User: What surface does this antibody Fv cover on its target, a CBS domain-containing protein from Bacillota?

Target: MKSVKDIMTSDVSICHTNDQLSDAASMMKEKNVGAIPVCDDQGNLMGMVTDRDLVIRGYAAKKPDSTPIQQVMSDRMYSCTPDCSLEEASRIMAEHQVRRLPVVENGKLSGILSLGDLSTEEMSDHAAGVALQDISERPEVH

Starting Fv: VH: EVQLQQSGTVLARPGTSVKMSCKASGYTLKEYATHWVKQRPGQGLEWIGSIHLSLRSRNYKQKFKGKAKLTAVTSASTAYMEVNSLTNEDSAVYYCTRMSSSEEDSYWGQGTLVTVSA VL: DIQMTQTTSSLSASLGDRVTIGCRASQDIGTSLNWYQQKPDGAVRLLIYYANELASGVPSRFSGSGSGTHFSLTISNLEQEDIGTYFCHQHYNRLYTFGSGTKLEIK

This is the structural model for those sequences.
Amino acid sequence: MKSVKDIMTSDVSICHTNDQLSDAASMMKEKNVGAIPVCDDQGNLMGMVTDRDLVIRGYAAKKPDSTPIQQVMSDRMYSCTPDCSLEEASRIMAEHQVRRLPVVENGKLSGILSLGDLSTEEMSDHAAGVALQDISERPEVH
Amino acid sequence: EVQLQQSGTVLARPGTSVKMSCKASGYTLKEYATHWVKQRPGQGLEWIGSIHLSLRSRNYKQKFKGKAKLTAVTSASTAYMEVNSLTNEDSAVYYCTRMSSSEEDSYWGQGTLVTVSA
Amino acid sequence: DIQMTQTTSSLSASLGDRVTIGCRASQDIGTSLNWYQQKPDGAVRLLIYYANELASGVPSRFSGSGSGTHFSLTISNLEQEDIGTYFCHQHYNRLYTFGSGTKLEIK
Repeated sequence: MKSVKDIMTSDVSICHTNDQLSDAASMMKEKNVGAIPVCDDQGNLMGMVTDRDLVIRGYAAKKPDSTPIQQVMSDRMYSCTPDCSLEEASRIMAEHQVRRLPVVENGKLSGILSLGDLSTEEMSDHAAGVALQDISERPEVH
Repeated sequence: EVQLQQSGTVLARPGTSVKMSCKASGYTLKEYATHWVKQRPGQGLEWIGSIHLSLRSRNYKQKFKGKAKLTAVTSASTAYMEVNSLTNEDSAVYYCTRMSSSEEDSYWGQGTLVTVSA
Repeated sequence: DIQMTQTTSSLSASLGDRVTIGCRASQDIGTSLNWYQQKPDGAVRLLIYYANELASGVPSRFSGSGSGTHFSLTISNLEQEDIGTYFCHQHYNRLYTFGSGTKLEIK
């Protein structure tokens, strides 16, 4: 039976808590992602920074580009473990309306799971369908 | 509205343990760190540790490792702290809090008074 | 652990005064510093986060400044309700620490 560790991306591009907003933005552009894990020097997951964070809490708040990433990211966190089932991971992604889910073990980042990872897995077609349906129905209405 | 409701005053004997509770409402407990803070009479605030269920992490100030135990039950929306081997030095008010690192709001429980005496 | 030092343990000031409370960190913590107020009844609230950002519902007579290792909280136009103890707090790493506090009294 497959779990998150079987399909997750383990070589994850990350930012550090004291990296600048511009570093996060550049990585999002280069990796074509809207969310980047933020870790400390010991690999402890401190949060996720999103392109929405950069726009709303950074740019709209008139923060300089040199502002530390940690200052604009949310204190709210969601995650799963490497042994988490694909169904549970999909449920968490749907509940929080996110496309990228950090995978953690004892507070340390082990990988990242994307909706793309779920949708390419035949045994998880149901789980991916639930997450995509919920996200598609909501994000464009603010 | 976000609220943290703590359990009531405890009168305890030396050498026993106390387990106090912190019930969170208005937010999903597992998505945020819950911090615990000690304040002895006439003294300042002393950070004890934190628990974050989604990150599956617990952090303790060195002096409280083995002394305090942080747990939580998501279905009850309640965080717990157990302080063992009580002495007079453990007589304090204990706060639970959702402290800010990047957000404009912070939420504190009303405190639990623990008095340790023979 | 990162030590937070508030060398002034208490201050006395008059209504309308401008008061400045200092805080020093044992290492560079950037702007990862908050200020908390504890009222005489024990209630604690956030005043300033990230060194200089005003918390929700806090009067603009409160302001914070500093970065690195030296920080200050300023209360302009002191009011009776500002009586209490003020703590700096670092959140640079996962092992949080508070300063020892500065008690503010009205003459």

Advisor: Mostly loops, notably around M73 to T81, plus helical Q70 and Q71. Binder residues are marked heavy-chain or light-chain; the rest are the target's. Numbering is sequential along each chain. All structures and binding outcomes here are computed, not measured.

User: Is heavy-chain E31Q + light-chain R94T a gain, a loss or neutral for binding?

Advisor: A predicted loss. In CDR-H1, glutamine reaches Y78 but gives up glutamate's salt bridge to R76 and hydrogen bond to H96. In CDR-L3, threonine keeps N44 but loses M46. Either change could be responsible.

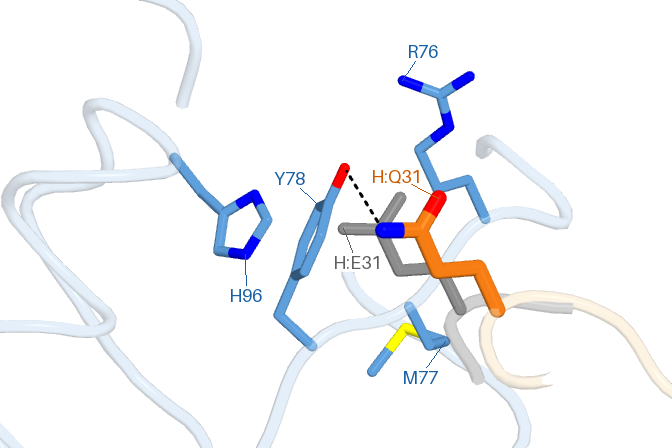
Heavy-chain E31Q near R76, Y78 and H96, with old side chains gray, new ones orange and target residues blue. These views use one predicted model apiece and draw its polar contacts as dashes; the discussion ignores those that don't recur across predictions.

User: Where does heavy-chain E103G + light-chain G30S stand against the parent sequence?

Advisor: Level, as modelled, so neither is kept. Glycine in CDR-H3 drops the contacts with D75, along with an awkward pairing of negative charges, while serine in CDR-L1 meets P68. These effects may cancel.

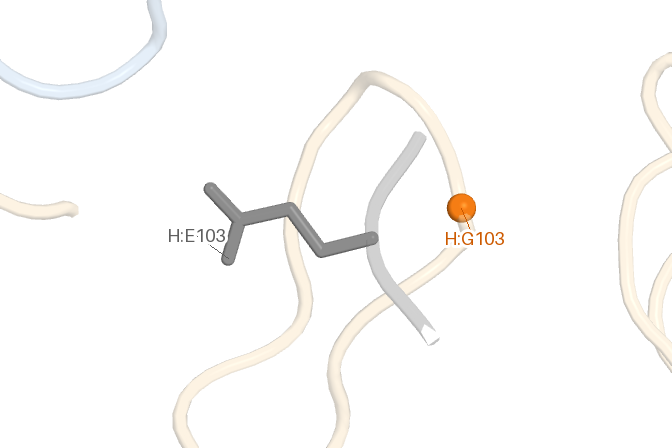
Heavy-chain E103G, with the old binder laid onto the new pose and no target residue close enough to draw.

User: Would you expect light-chain Y50W to help engagement?

Advisor: Yes, it is predicted to help. Tyrosine in CDR-L2 rests against Q70 and Q71; tryptophan's broader ring also covers P68, probably burying more nonpolar surface. This mutant becomes the parent sequence.

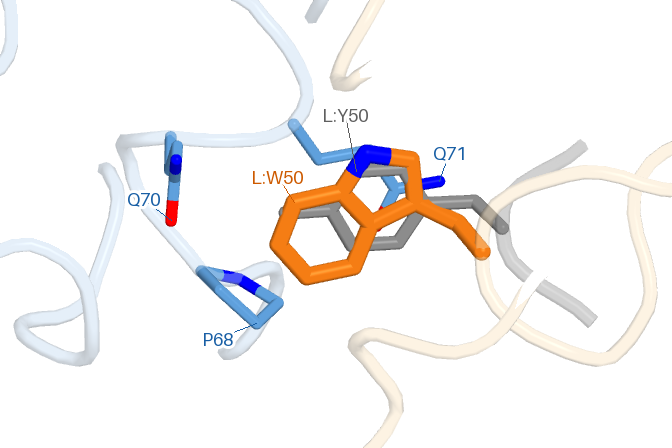
Light-chain Y50W beside P68, Q70 and Q71.

User: How would you label heavy-chain Y32E + R56V?

Advisor: A large predicted loss. Glutamate in CDR-H1 forms a salt bridge with R76 but removes the ring lying against D75 and R76. Valine in CDR-H2 trades T81 packing for a backbone hydrogen bond with G107. The salt bridge apparently cannot offset the lost packing.

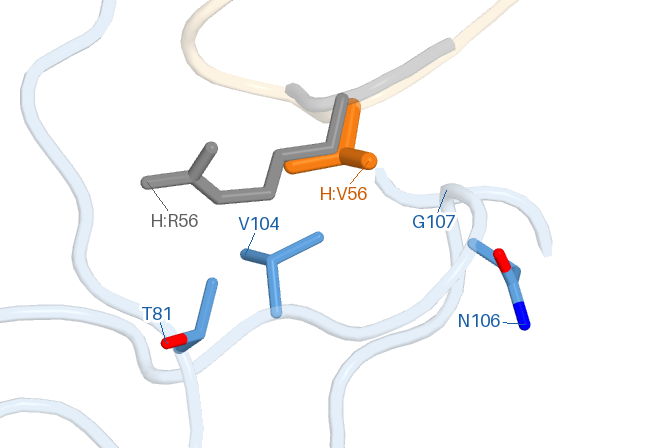
Heavy-chain R56V near T81, V104 and G107.

User: Where does heavy-chain E103G + light-chain W50L fall?

Advisor: About level with the parent sequence in prediction, so it isn't adopted. Leucine keeps Q70 and Q71 but loses P68. Glycine leaves D75, which heavy-chain S100 now hydrogen-bonds to. Relief of charge repulsion may compensate for the smaller side chain.

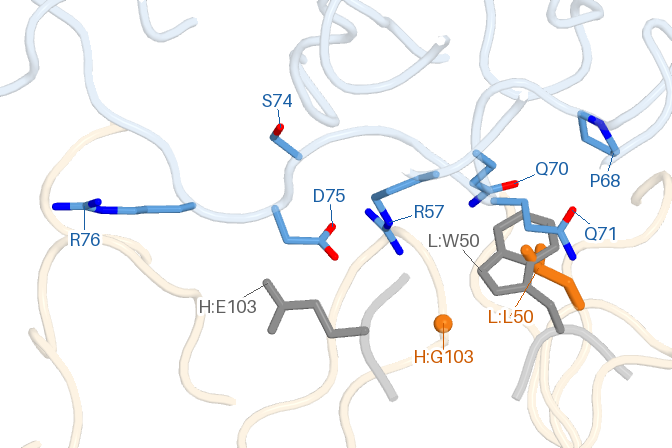
Light-chain W50L + heavy-chain E103G around P68, Q70, Q71 and D75.

User: Should heavy-chain Y32K help?

Advisor: No, it is expected to hinder binding severely. Tyrosine's packing on D75 and R76 gives way to a pose too uncertain to interpret. With both charges faring badly here, the ring probably matters.

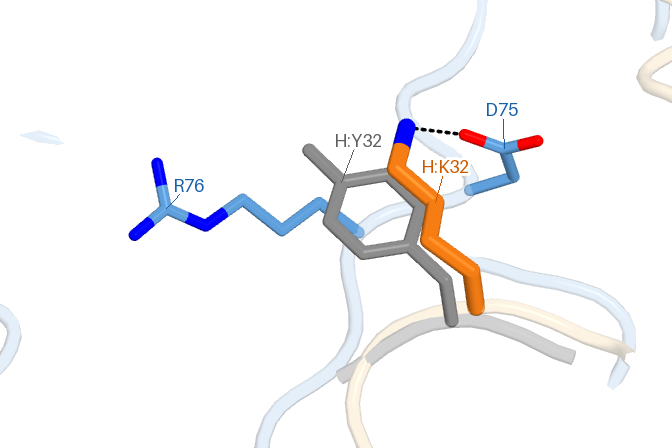
Heavy-chain Y32K with D75 and R76.

User: Gain, loss or neutral for heavy-chain Y32F + S101G?

Advisor: Computed as neutral, and not kept. Phenylalanine preserves the packing on D75 and R76, suggesting tyrosine's hydroxyl is dispensable. Glycine in CDR-H3 loses serine's side-chain hydrogen bond to D75 but retains the backbone one.

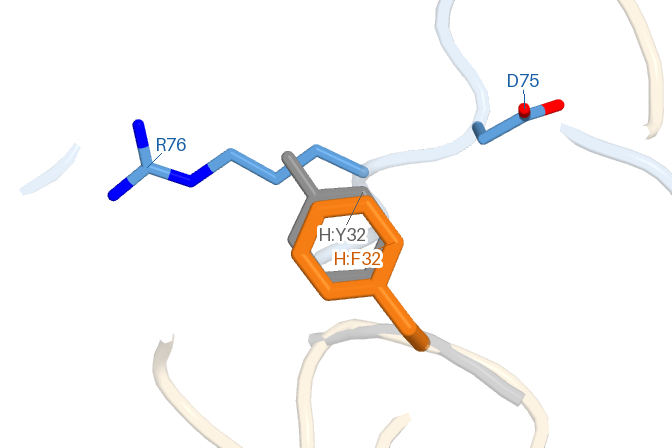
Heavy-chain Y32F beside D75 and R76.

User: How does heavy-chain L55R compare with the parent sequence?

Advisor: It is predicted far behind. Leucine in CDR-H2 nestles against L45 and M77 and bonds backbone to backbone with G107. Arginine keeps M77 but shifts to M46, and heavy-chain H52 loses M77. This hydrophobic patch probably accommodates a charge poorly.

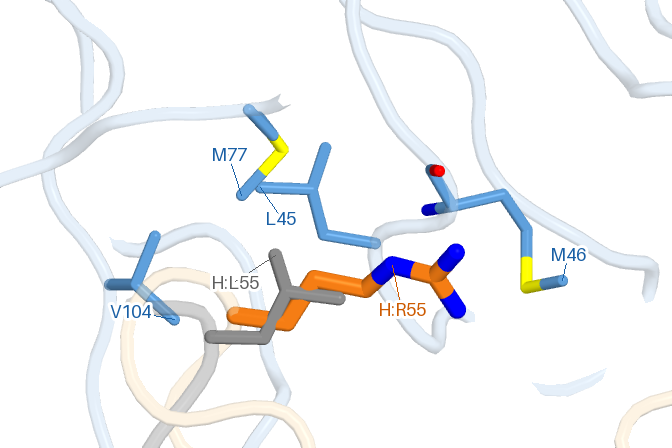
Heavy-chain L55R among L45, M46, M77 and V104.

User: Would heavy-chain E31Y + R56A improve engagement?

Advisor: No, predicted engagement seems unaffected, so the parent sequence stays. Tyrosine loses the R76 salt bridge but escapes repulsion from E95 and spreads over R76, M77, Y78 and H96. Alanine gives up T81. Packing may substitute for the charge pair.

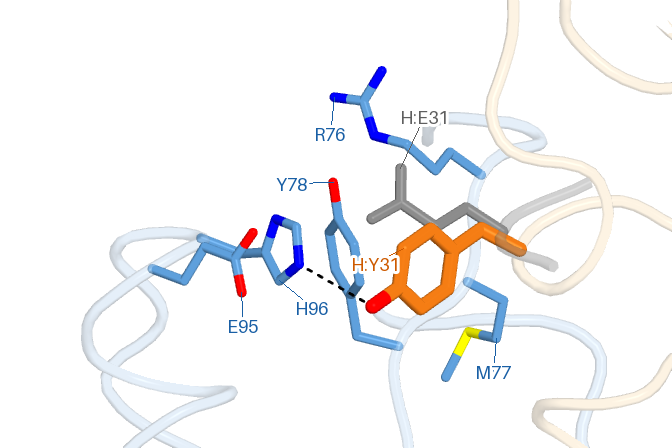
Heavy-chain E31Y near R76, Y78, E95 and H96.

User: What label fits heavy-chain E103K + light-chain W50Y?

Advisor: A modelled loss. Lysine forms no salt bridge with D75, merely brushing R57, A61, K63 and Q71. Tyrosine holds Q71 but loses P68 and Q70. Undoing the earlier tryptophan gain could explain this, though lysine may contribute.

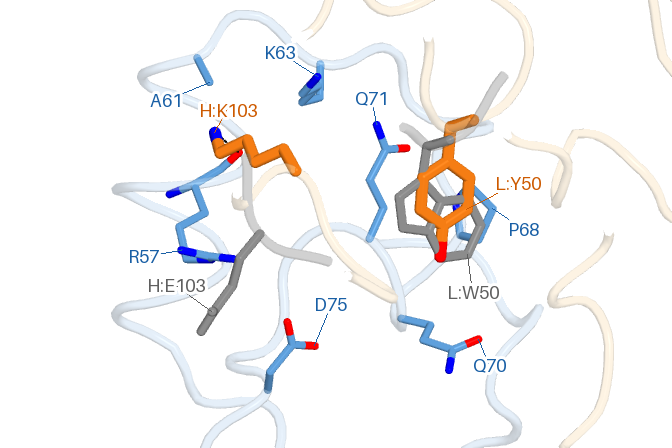
Heavy-chain E103K + light-chain W50Y around K63, P68, Q71 and D75.

User: Where does heavy-chain S57A + light-chain R94V stand?

Advisor: Ahead, by prediction, and both enter the parent sequence. Alanine in CDR-H2, like serine, only grazes the target near G107. Valine keeps arginine's N44 contact, adds M46 and hydrogen-bonds to D40 through its backbone. A compact nonpolar group may fit better, but neither mutation is tested alone.

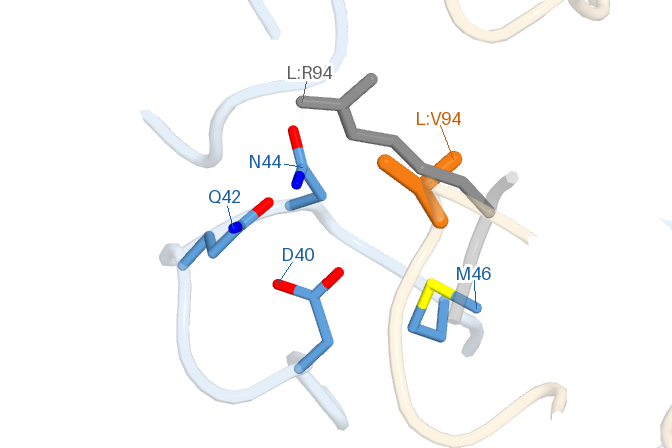
Light-chain R94V near D40, N44 and M46.

User: Do you expect light-chain E53K + N93L to help?

Advisor: No, binding is predicted to suffer badly. The CDR-L2 charge reversal removes a salt bridge with K63 and a hydrogen bond to Q71. Leucine in CDR-L3 touches D40 and Q42 but loses asparagine's hydrogen bond to D41. Both sites plausibly favor their original polar partners.

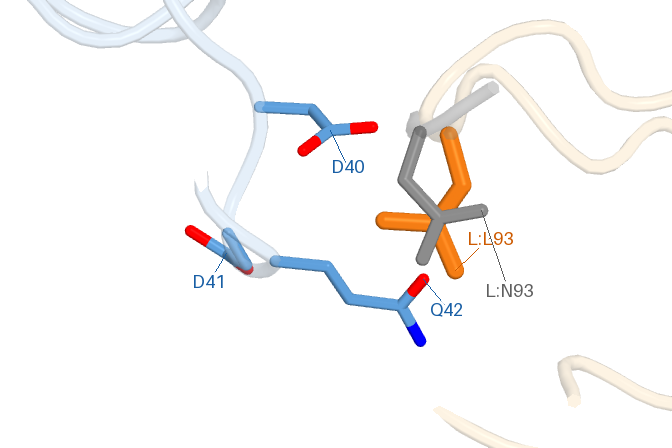
Light-chain N93L beside D40, D41 and Q42.

User: How would you classify heavy-chain R56K + light-chain Y92N?

Advisor: As a predicted loss. Lysine preserves T81 packing and adds a backbone bond with G107. In CDR-L3, asparagine exchanges tyrosine's packing on H16, N18 and D41 for hydrogen bonds to T17 and N18. The missing ring seems the likelier cause.

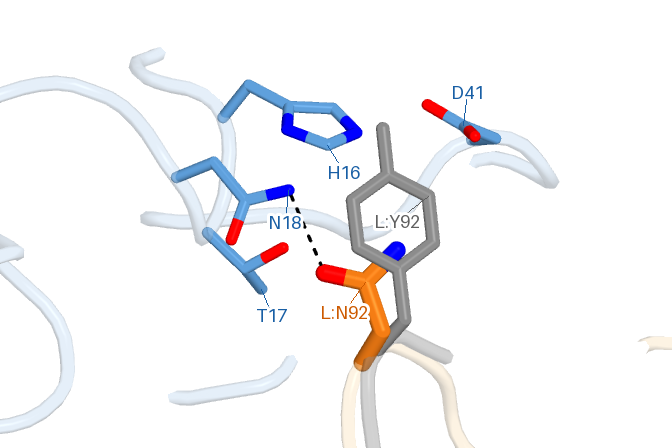
Light-chain Y92N among H16, T17, N18 and D41.

User: Is heavy-chain A57L + light-chain S32P ahead of the parent sequence or behind?

Advisor: Behind, as computed. Leucine settles against G107, which alanine only skims. Proline in CDR-L1 loses serine's hydrogen bond to N18, and light-chain Y92 loses N18 and D41. Proline cannot donate hydrogen bonds and may also distort the loop.

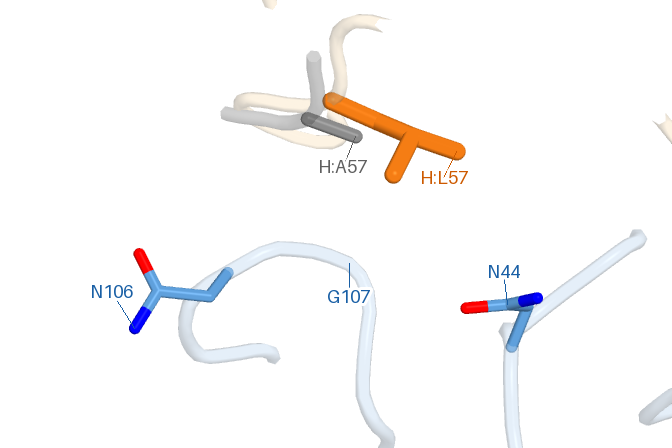
Heavy-chain A57L near N44, N106 and G107.

User: Should heavy-chain S101N + light-chain T31Q aid engagement?

Advisor: Yes, it is predicted to, and both join the parent sequence. Asparagine bonds to D75 through its backbone, where serine used its side chain. In CDR-L1, threonine scarcely reaches N18 and P68; the longer glutamine packs against P68 and its backbone bonds to N18. Light-chain W50 also gains N18. Closer coverage may explain the gain, though the mutations aren't separated.

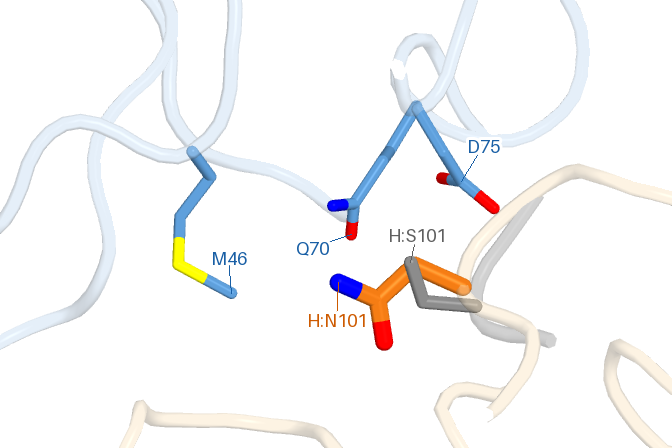
Heavy-chain S101N near M46, Q70 and D75.

User: Gain, loss or neutral for light-chain G30I?

Advisor: A large predicted loss. Isoleucine presses on N18, which glycine hardly touches, but light-chain Q31 and S32 lose their hydrogen bonds to it, and light-chain Q31 leaves P68. The branched bulk probably displaces CDR-L1, whereas serine seemed tolerated in an earlier mutant.

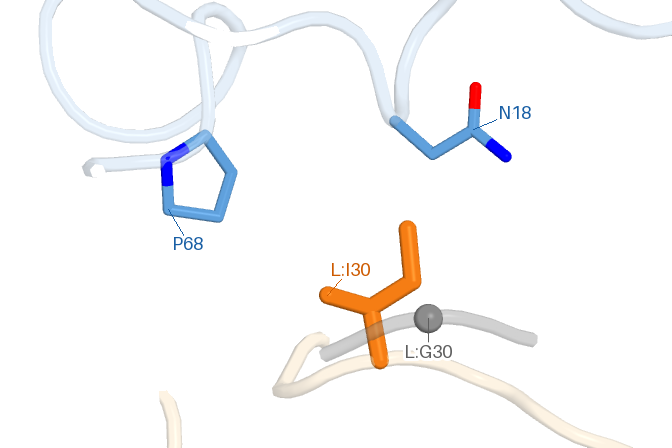
Light-chain G30I beside N18 and P68.

User: Which design comes out best overall?

Advisor: The one carrying heavy-chain S57A + S101N and light-chain T31Q + Y50W + R94V. It is predicted to bind far better than the start, with a confidently modelled interface.

Final Fv: VH: EVQLQQSGTVLARPGTSVKMSCKASGYTLKEYATHWVKQRPGQGLEWIGSIHLSLRARNYKQKFKGKAKLTAVTSASTAYMEVNSLTNEDSAVYYCTRMSNSEEDSYWGQGTLVTVSA VL: DIQMTQTTSSLSASLGDRVTIGCRASQDIGQSLNWYQQKPDGAVRLLIYWANELASGVPSRFSGSGSGTHFSLTISNLEQEDIGTYFCHQHYNVLYTFGSGTKLEIK

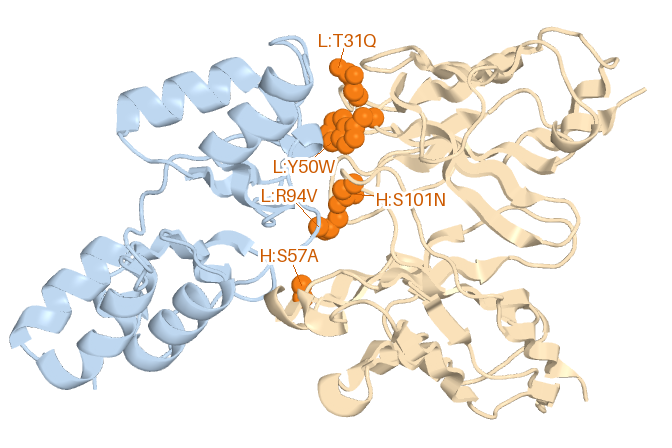
The final complex, with target pale blue, binder pale orange and side chains differing from the start as orange spheres.

User: What does this target want from a binder?

Advisor: The predictions favor an aromatic ring at heavy-chain 32 against D75 and R76, leucine at heavy-chain 55 against M77, and tryptophan at light-chain 50 across P68, Q70 and Q71. CDR-H3 supplies hydrogen bonds to D75, and CDR-L1 to N18.

With less certainty, because the evidence comes from paired mutations, they favor glutamate or tyrosine at heavy-chain 31 beside R76. On the light chain they lean toward glutamine at 31, serine at 32, glutamate at 53 facing K63, and tyrosine, asparagine and valine at 92 to 94 along D40 to N44.

They disfavor charges at heavy-chain 32, arginine at heavy-chain 55 and branched bulk at light-chain 30. A new contact is seldom predicted to pay when it disrupts the packing and hydrogen bonds already around it.